# Fitting a nanobody to the helices of a mitochondrial translocase subunit

The surface this nanobody covers is helical, with a patch of aromatic and aliphatic side chains bordered by glutamines, a serine and a few charged residues. It belongs to a mitochondrial import inner membrane translocase subunit from Hypocreales.

Target sequence: MDMLTASEQRTLEQRMQKRQVKEFMGAFGGLVEHCFNSCVDDFTSKALSSRENGCINRCVLKWMATQQRVSERFQEHNAQITQQMQK

Starting nanobody: QVQLQESGGGLVQAGGSLRLSCAASGSSISDYIMGWYRQAPGKQRELVAVIVVDIALYADSVKGRFTISRDNAKNTVYLQMDSLRPEDTAVYYCNALPMANLFYSYWGQGTQVTVSS

Every structure here, and every gain, loss or tie, is a computational estimate rather than a measurement. Residues are numbered sequentially along each chain, not by an antibody scheme.

## D31L and L57F

The binder's D31, in CDR1, hydrogen-bonds to target Q17, while L57, in CDR2, rests on target V60 and L61. What happens with leucine and phenylalanine in their places?

The candidate comes out ahead in the prediction, and both substitutions carry forward. L31 lies against Q17, F57 adds target F28 and N57 to its neighbors, and binder L102 gains target W63. The ring probably covers the hydrophobic patch more fully, though either substitution could be responsible.

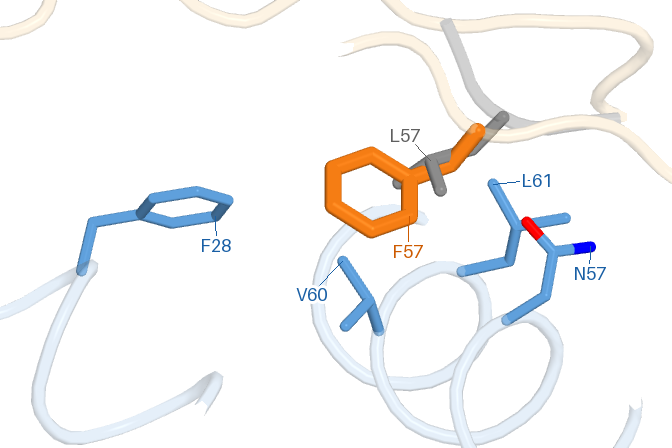
L57F with target F28, N57, V60 and L61; the old side chain is gray, the new one orange and the target's residues blue. In every panel, a dashed line is a polar contact in that particular model; some don't hold up in repeat predictions, and the text doesn't count them.

## I33L and S105T

Binder I33 touches target F24 and M64, and S105, in CDR3, hydrogen-bonds to target Q68, S71 and Q75. Do two conservative substitutions matter?

The prediction is about level with the best design so far, so neither is kept. L33 has the same partners. T105 loses the side-chain bond to S71 but nestles against Q68, S71 and E72, perhaps an even trade.

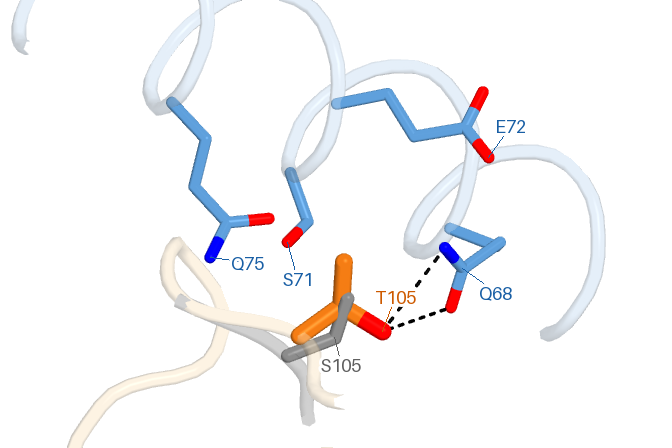
S105T with target Q68, S71, E72 and Q75.

## F57L and S105N

What if the binder's ring on target F28, N57, V60 and L61 reverts to leucine, while hydrogen-bonding S105 becomes asparagine?

This pair comes out behind, with no reliable placement on the target. Lost ring coverage or a poorly fitting amide could contribute, but there are no contacts to check.

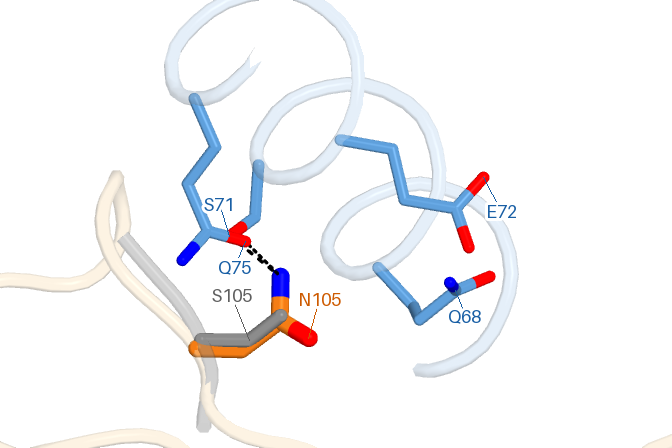
S105N with target Q68, S71, E72 and Q75.

## V52T and F103N

Binder V52 sits against target F24 and F28, and F103 against target V70 and F74, with a backbone bond to S71. How do polar replacements fare?

They fall behind in the prediction, and the binding arrangement is uncertain. Burying polar groups against greasy side chains is a plausible cost at either site.

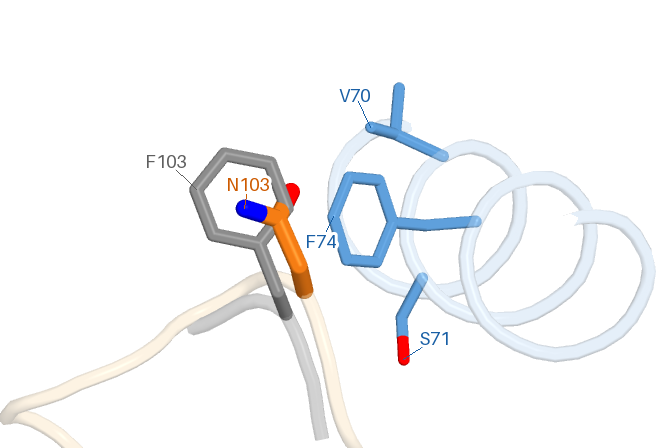
F103N with target V70, S71 and F74.

## L31N

Binder L31 leans on target Q17. Does asparagine make a difference?

Hardly: the candidate roughly ties, and leucine stays. N31 touches target V21 instead, suggesting that this position does not need a hydrophobic side chain.

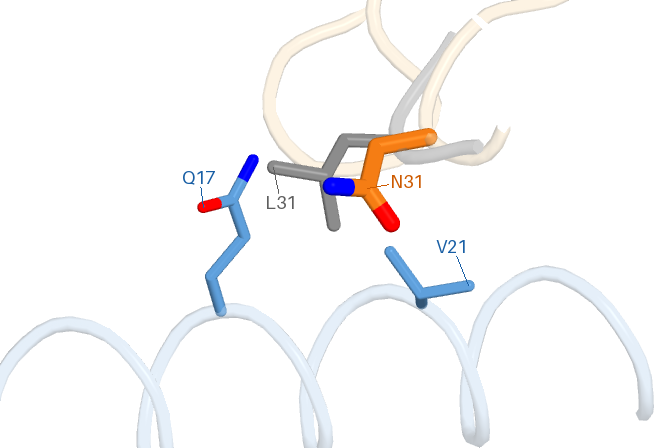
L31N with target Q17 and V21.

## Y58A

Binder Y58 hydrogen-bonds through its backbone to target N57. What does trimming it to alanine do?

The prediction barely moves, and the substitution is not adopted. A58 makes the same backbone bond, which likely explains why the ring is dispensable.

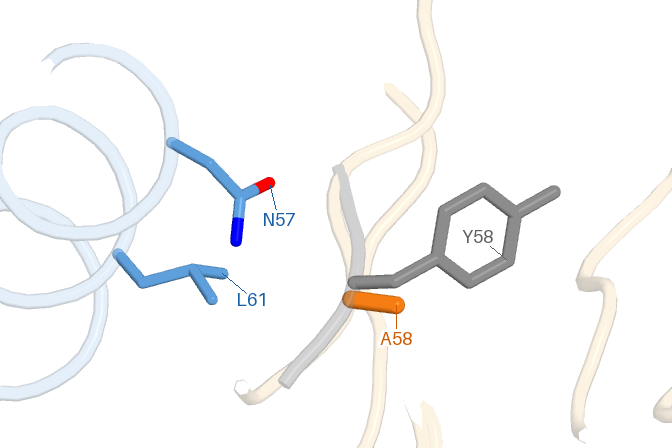
Y58A with target N57 and L61.

## V52I and S105R

Binder V52 meets target F24 and F28, while S105 bonds to target Q68, S71 and Q75. What comes of enlarging both?

The candidate lands behind the best design so far. Its modelled position is too uncertain to give contacts, though crowding is possible, especially where long arginine replaces serine.

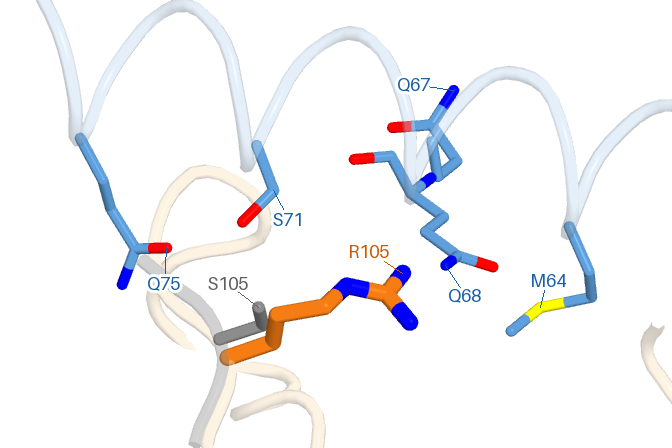
S105R with target M64, Q67, Q68, S71 and Q75.

## L31D and A100L

Binder L31 touches target Q17, and A100, in CDR3, touches target Q20. How does restoring aspartate combine with a new leucine?

Together they come out behind. L100 reaches target Q17, Q20 and V21, but D31 has no stable partner, and binder V53 and M99 lose target M25 and V21 respectively. The bulkier leucine may nudge neighboring loops away, although its effect is not isolated.

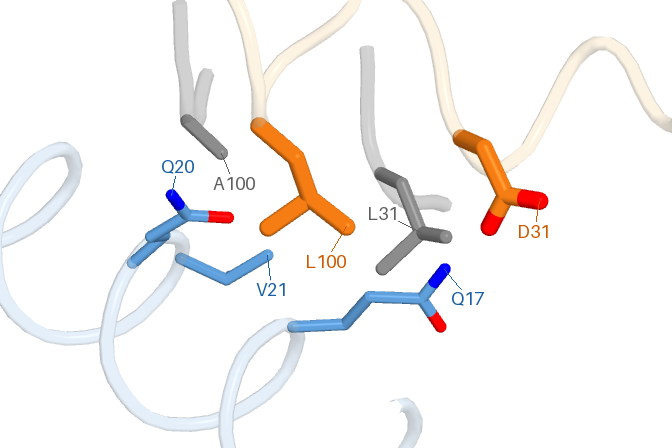
A100L and L31D with target Q17, Q20 and V21.

## Y58N and Y104T

Binder Y58 has its backbone bond to target N57, while Y104 lies against target F74 and Q75 and hydrogen-bonds to N78. What if both tyrosines become smaller polar residues?

The result is about even, and neither is retained. The backbone bond survives, but T104 only grazes target S71 and Q75. The contacts do not explain why that loss costs so little.

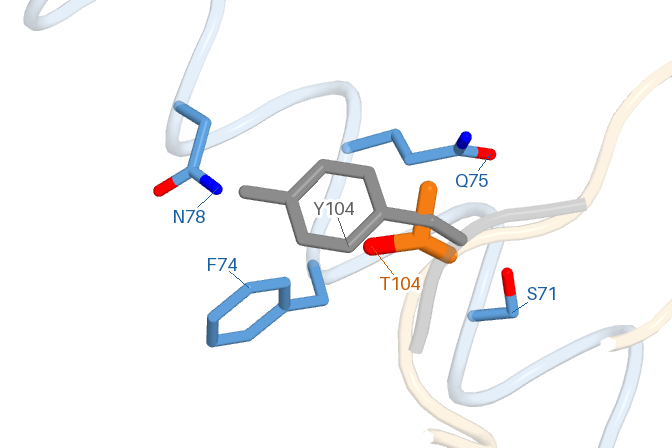
Y104T with target S71, F74, Q75 and N78.

## V53G

In CDR2, binder V53 rests against target M25. What follows from removing its side chain?

Glycine comes out ahead in the prediction and joins the best design so far. G53 makes no lasting contact with the target, so contacts cannot account for the gain. Its flexible backbone may let the loop settle more comfortably.

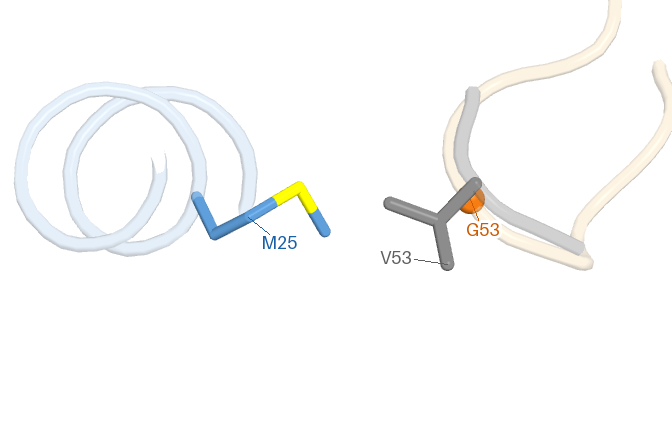
V53G with target M25.

## V50F and Y58V

Binder V50, also in CDR2, touches target M64, and Y58 still bonds to target N57. How does adding one ring and removing another play out?

The prediction puts this candidate ahead, and both substitutions stay. F50 spans target F28, V60, L61 and M64, while V58 preserves the backbone bond. Binder F57 loses target N57, and L102 loses target W63. Better filling of the hydrophobic patch is a likely reason, though F50 is never tested alone.

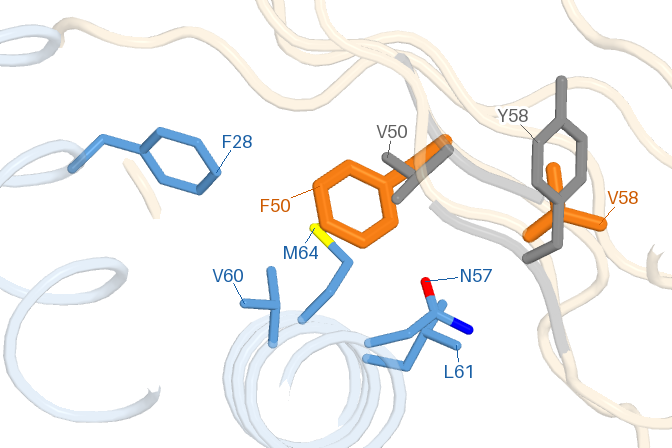
V50F and Y58V with target F28, N57, V60, L61 and M64.

## F57W and S105G

Binder F57 covers target F28, V60 and L61, and the S105 hydroxyl bonds to target Q68 and S71. What if the first grows and the second shrinks?

The candidate comes out far behind. W57 keeps the ring's partners and adds target N57, while G105 retains only the backbone bonds to S71 and Q75. The missing hydroxyl, a looser backbone or an oversized ring could each contribute.

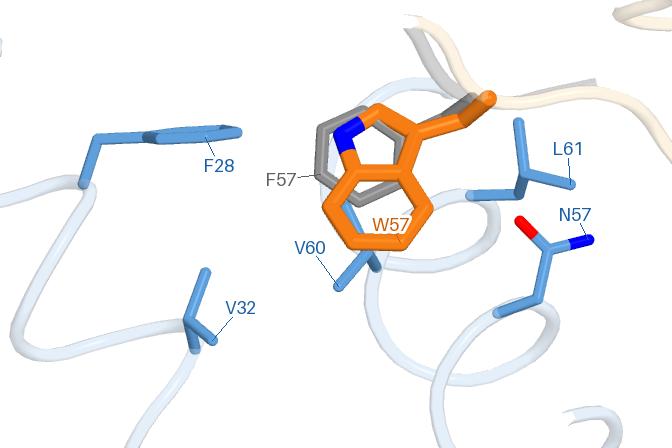
F57W with target F28, V32, N57, V60 and L61.

## N95S and P98L

In CDR3, binder N95 hydrogen-bonds to target Q68, whereas P98 has no consistent target partner. Where do serine and leucine leave the design?

They move it ahead in the prediction, and both are kept. S95 merely brushes Q68, and L98 still lacks a steady partner. Binder L102 gains packing against target W63 and Q67, while Y104 loses target Q75. The benefit may be indirect, through a resettled loop.

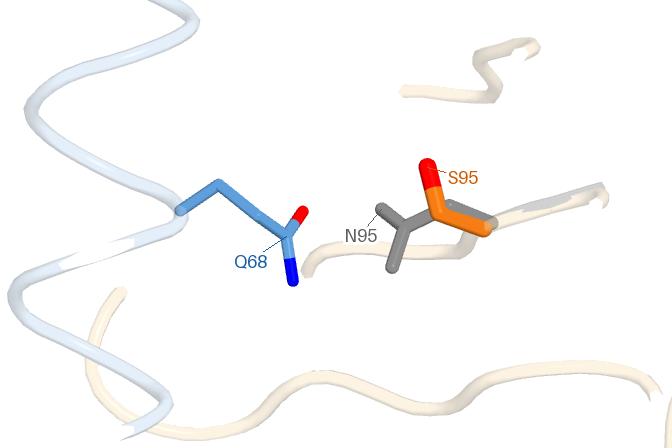
N95S with target Q68.

## L31H and F57A

Binder L31 contacts target Q17, and F57 lies across target F28, V60 and L61. What do histidine and alanine do here?

They leave the candidate far behind the best design so far. H31 still meets Q17, but A57 reaches only L61. Binder I55 and L97 pick up target F28 and Q67 respectively, apparently without compensating. Since position 31 tolerates asparagine, the lost ring is the likelier cause.

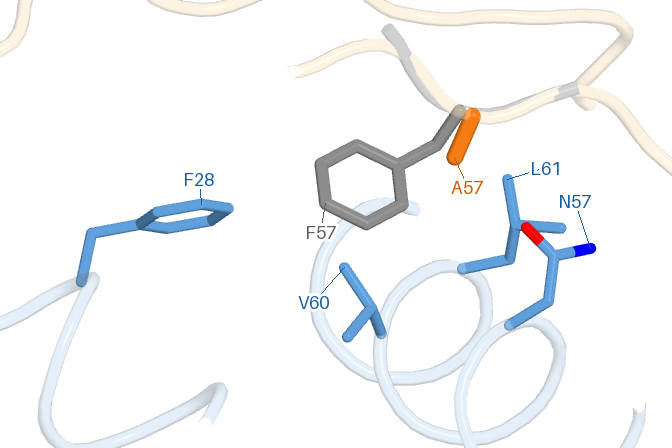
F57A with target F28, N57, V60 and L61.

## L31R and A59G

With binder L31 on target Q17 and A59 just skimming target L61, do arginine and glycine shift anything?

The prediction is essentially a draw, and neither carries forward. Both positions keep their contacts, and binder L97 gains target Q67. Neither side chain appears to bear much of the interface.

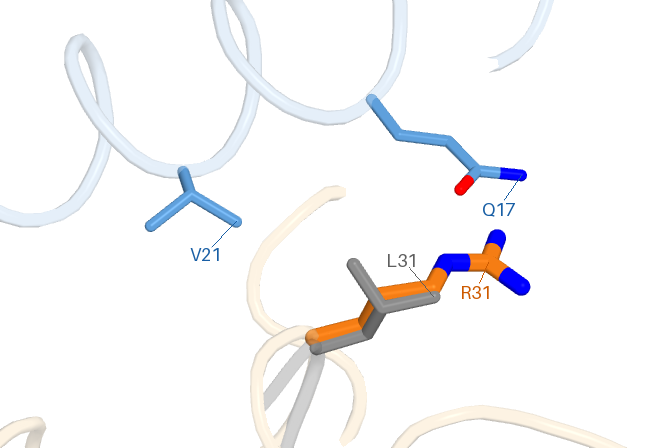
L31R with target Q17 and V21.

## I33Y and S95A

Binder I33 now sits among target F24, W63 and M64, while S95 lightly touches target Q68. How are tyrosine and alanine received?

This candidate finishes far behind in the prediction, without a dependable model of the complex. Tyrosine may be too large or polar for a site that accepts isoleucine and leucine, but S95A could share the blame.

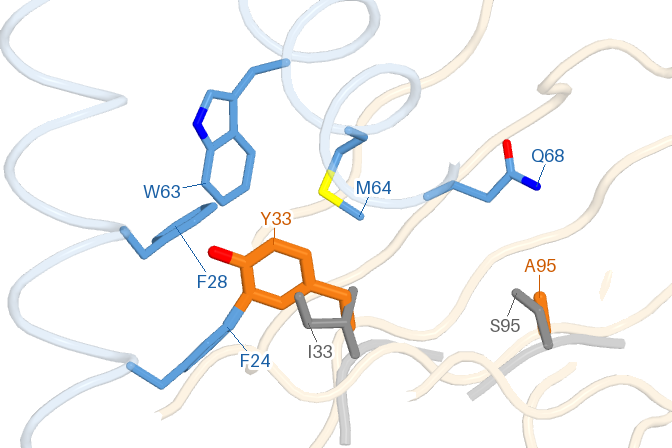
I33Y and S95A with target F24, F28, W63, M64 and Q68.

## D31L, V50F, V53G, L57F, Y58V, N95S and P98L together

The best design overall carries these seven substitutions. It comes out far ahead of the start in the prediction, with a confidently modelled interface.

Final sequence: QVQLQESGGGLVQAGGSLRLSCAASGSSISLYIMGWYRQAPGKQRELVAFIVGDIAFVADSVKGRFTISRDNAKNTVYLQMDSLRPEDTAVYYCSALLMANLFYSYWGQGTQVTVSS

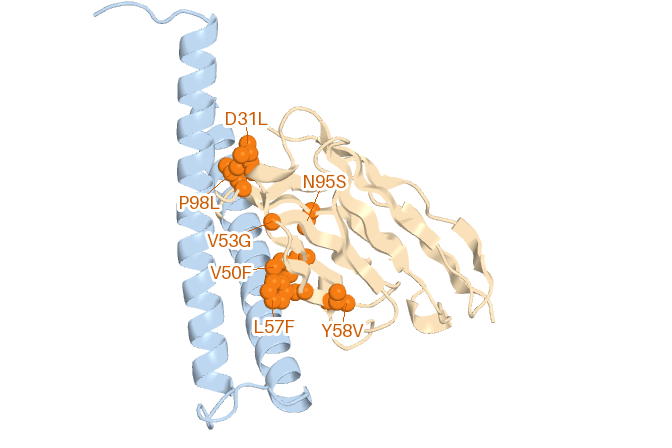
The final complex, with the target pale blue, the binder pale orange and side chains that differ from the start as orange spheres.

## What this target wants from a binder

The predictions favor close hydrophobic coverage of target F24, F28, V60, L61, W63 and M64. The binder supplies it with phenylalanines at 50 and 57, aliphatic residues at 33 and 52, and L102. Further along, binder F103 covers target V70 and F74.

Against target Q68 and S71, they favor a small hydroxyl-bearing residue at binder 105. The framework's R45 and D60 form modelled salt bridges to target E72 and R58, though neither is varied. Glycine at binder 53 and the S95 and L98 pair are also favored, possibly for loop shape. Binder 31 accepts several side chains, as does 58, which bonds through its backbone.

The predictions argue against replacing binder F57, putting tyrosine at 33, enlarging A100, making 52 and 103 polar, or removing the hydroxyl at 105. Each of these warnings comes from paired substitutions, so the individual costs remain uncertain.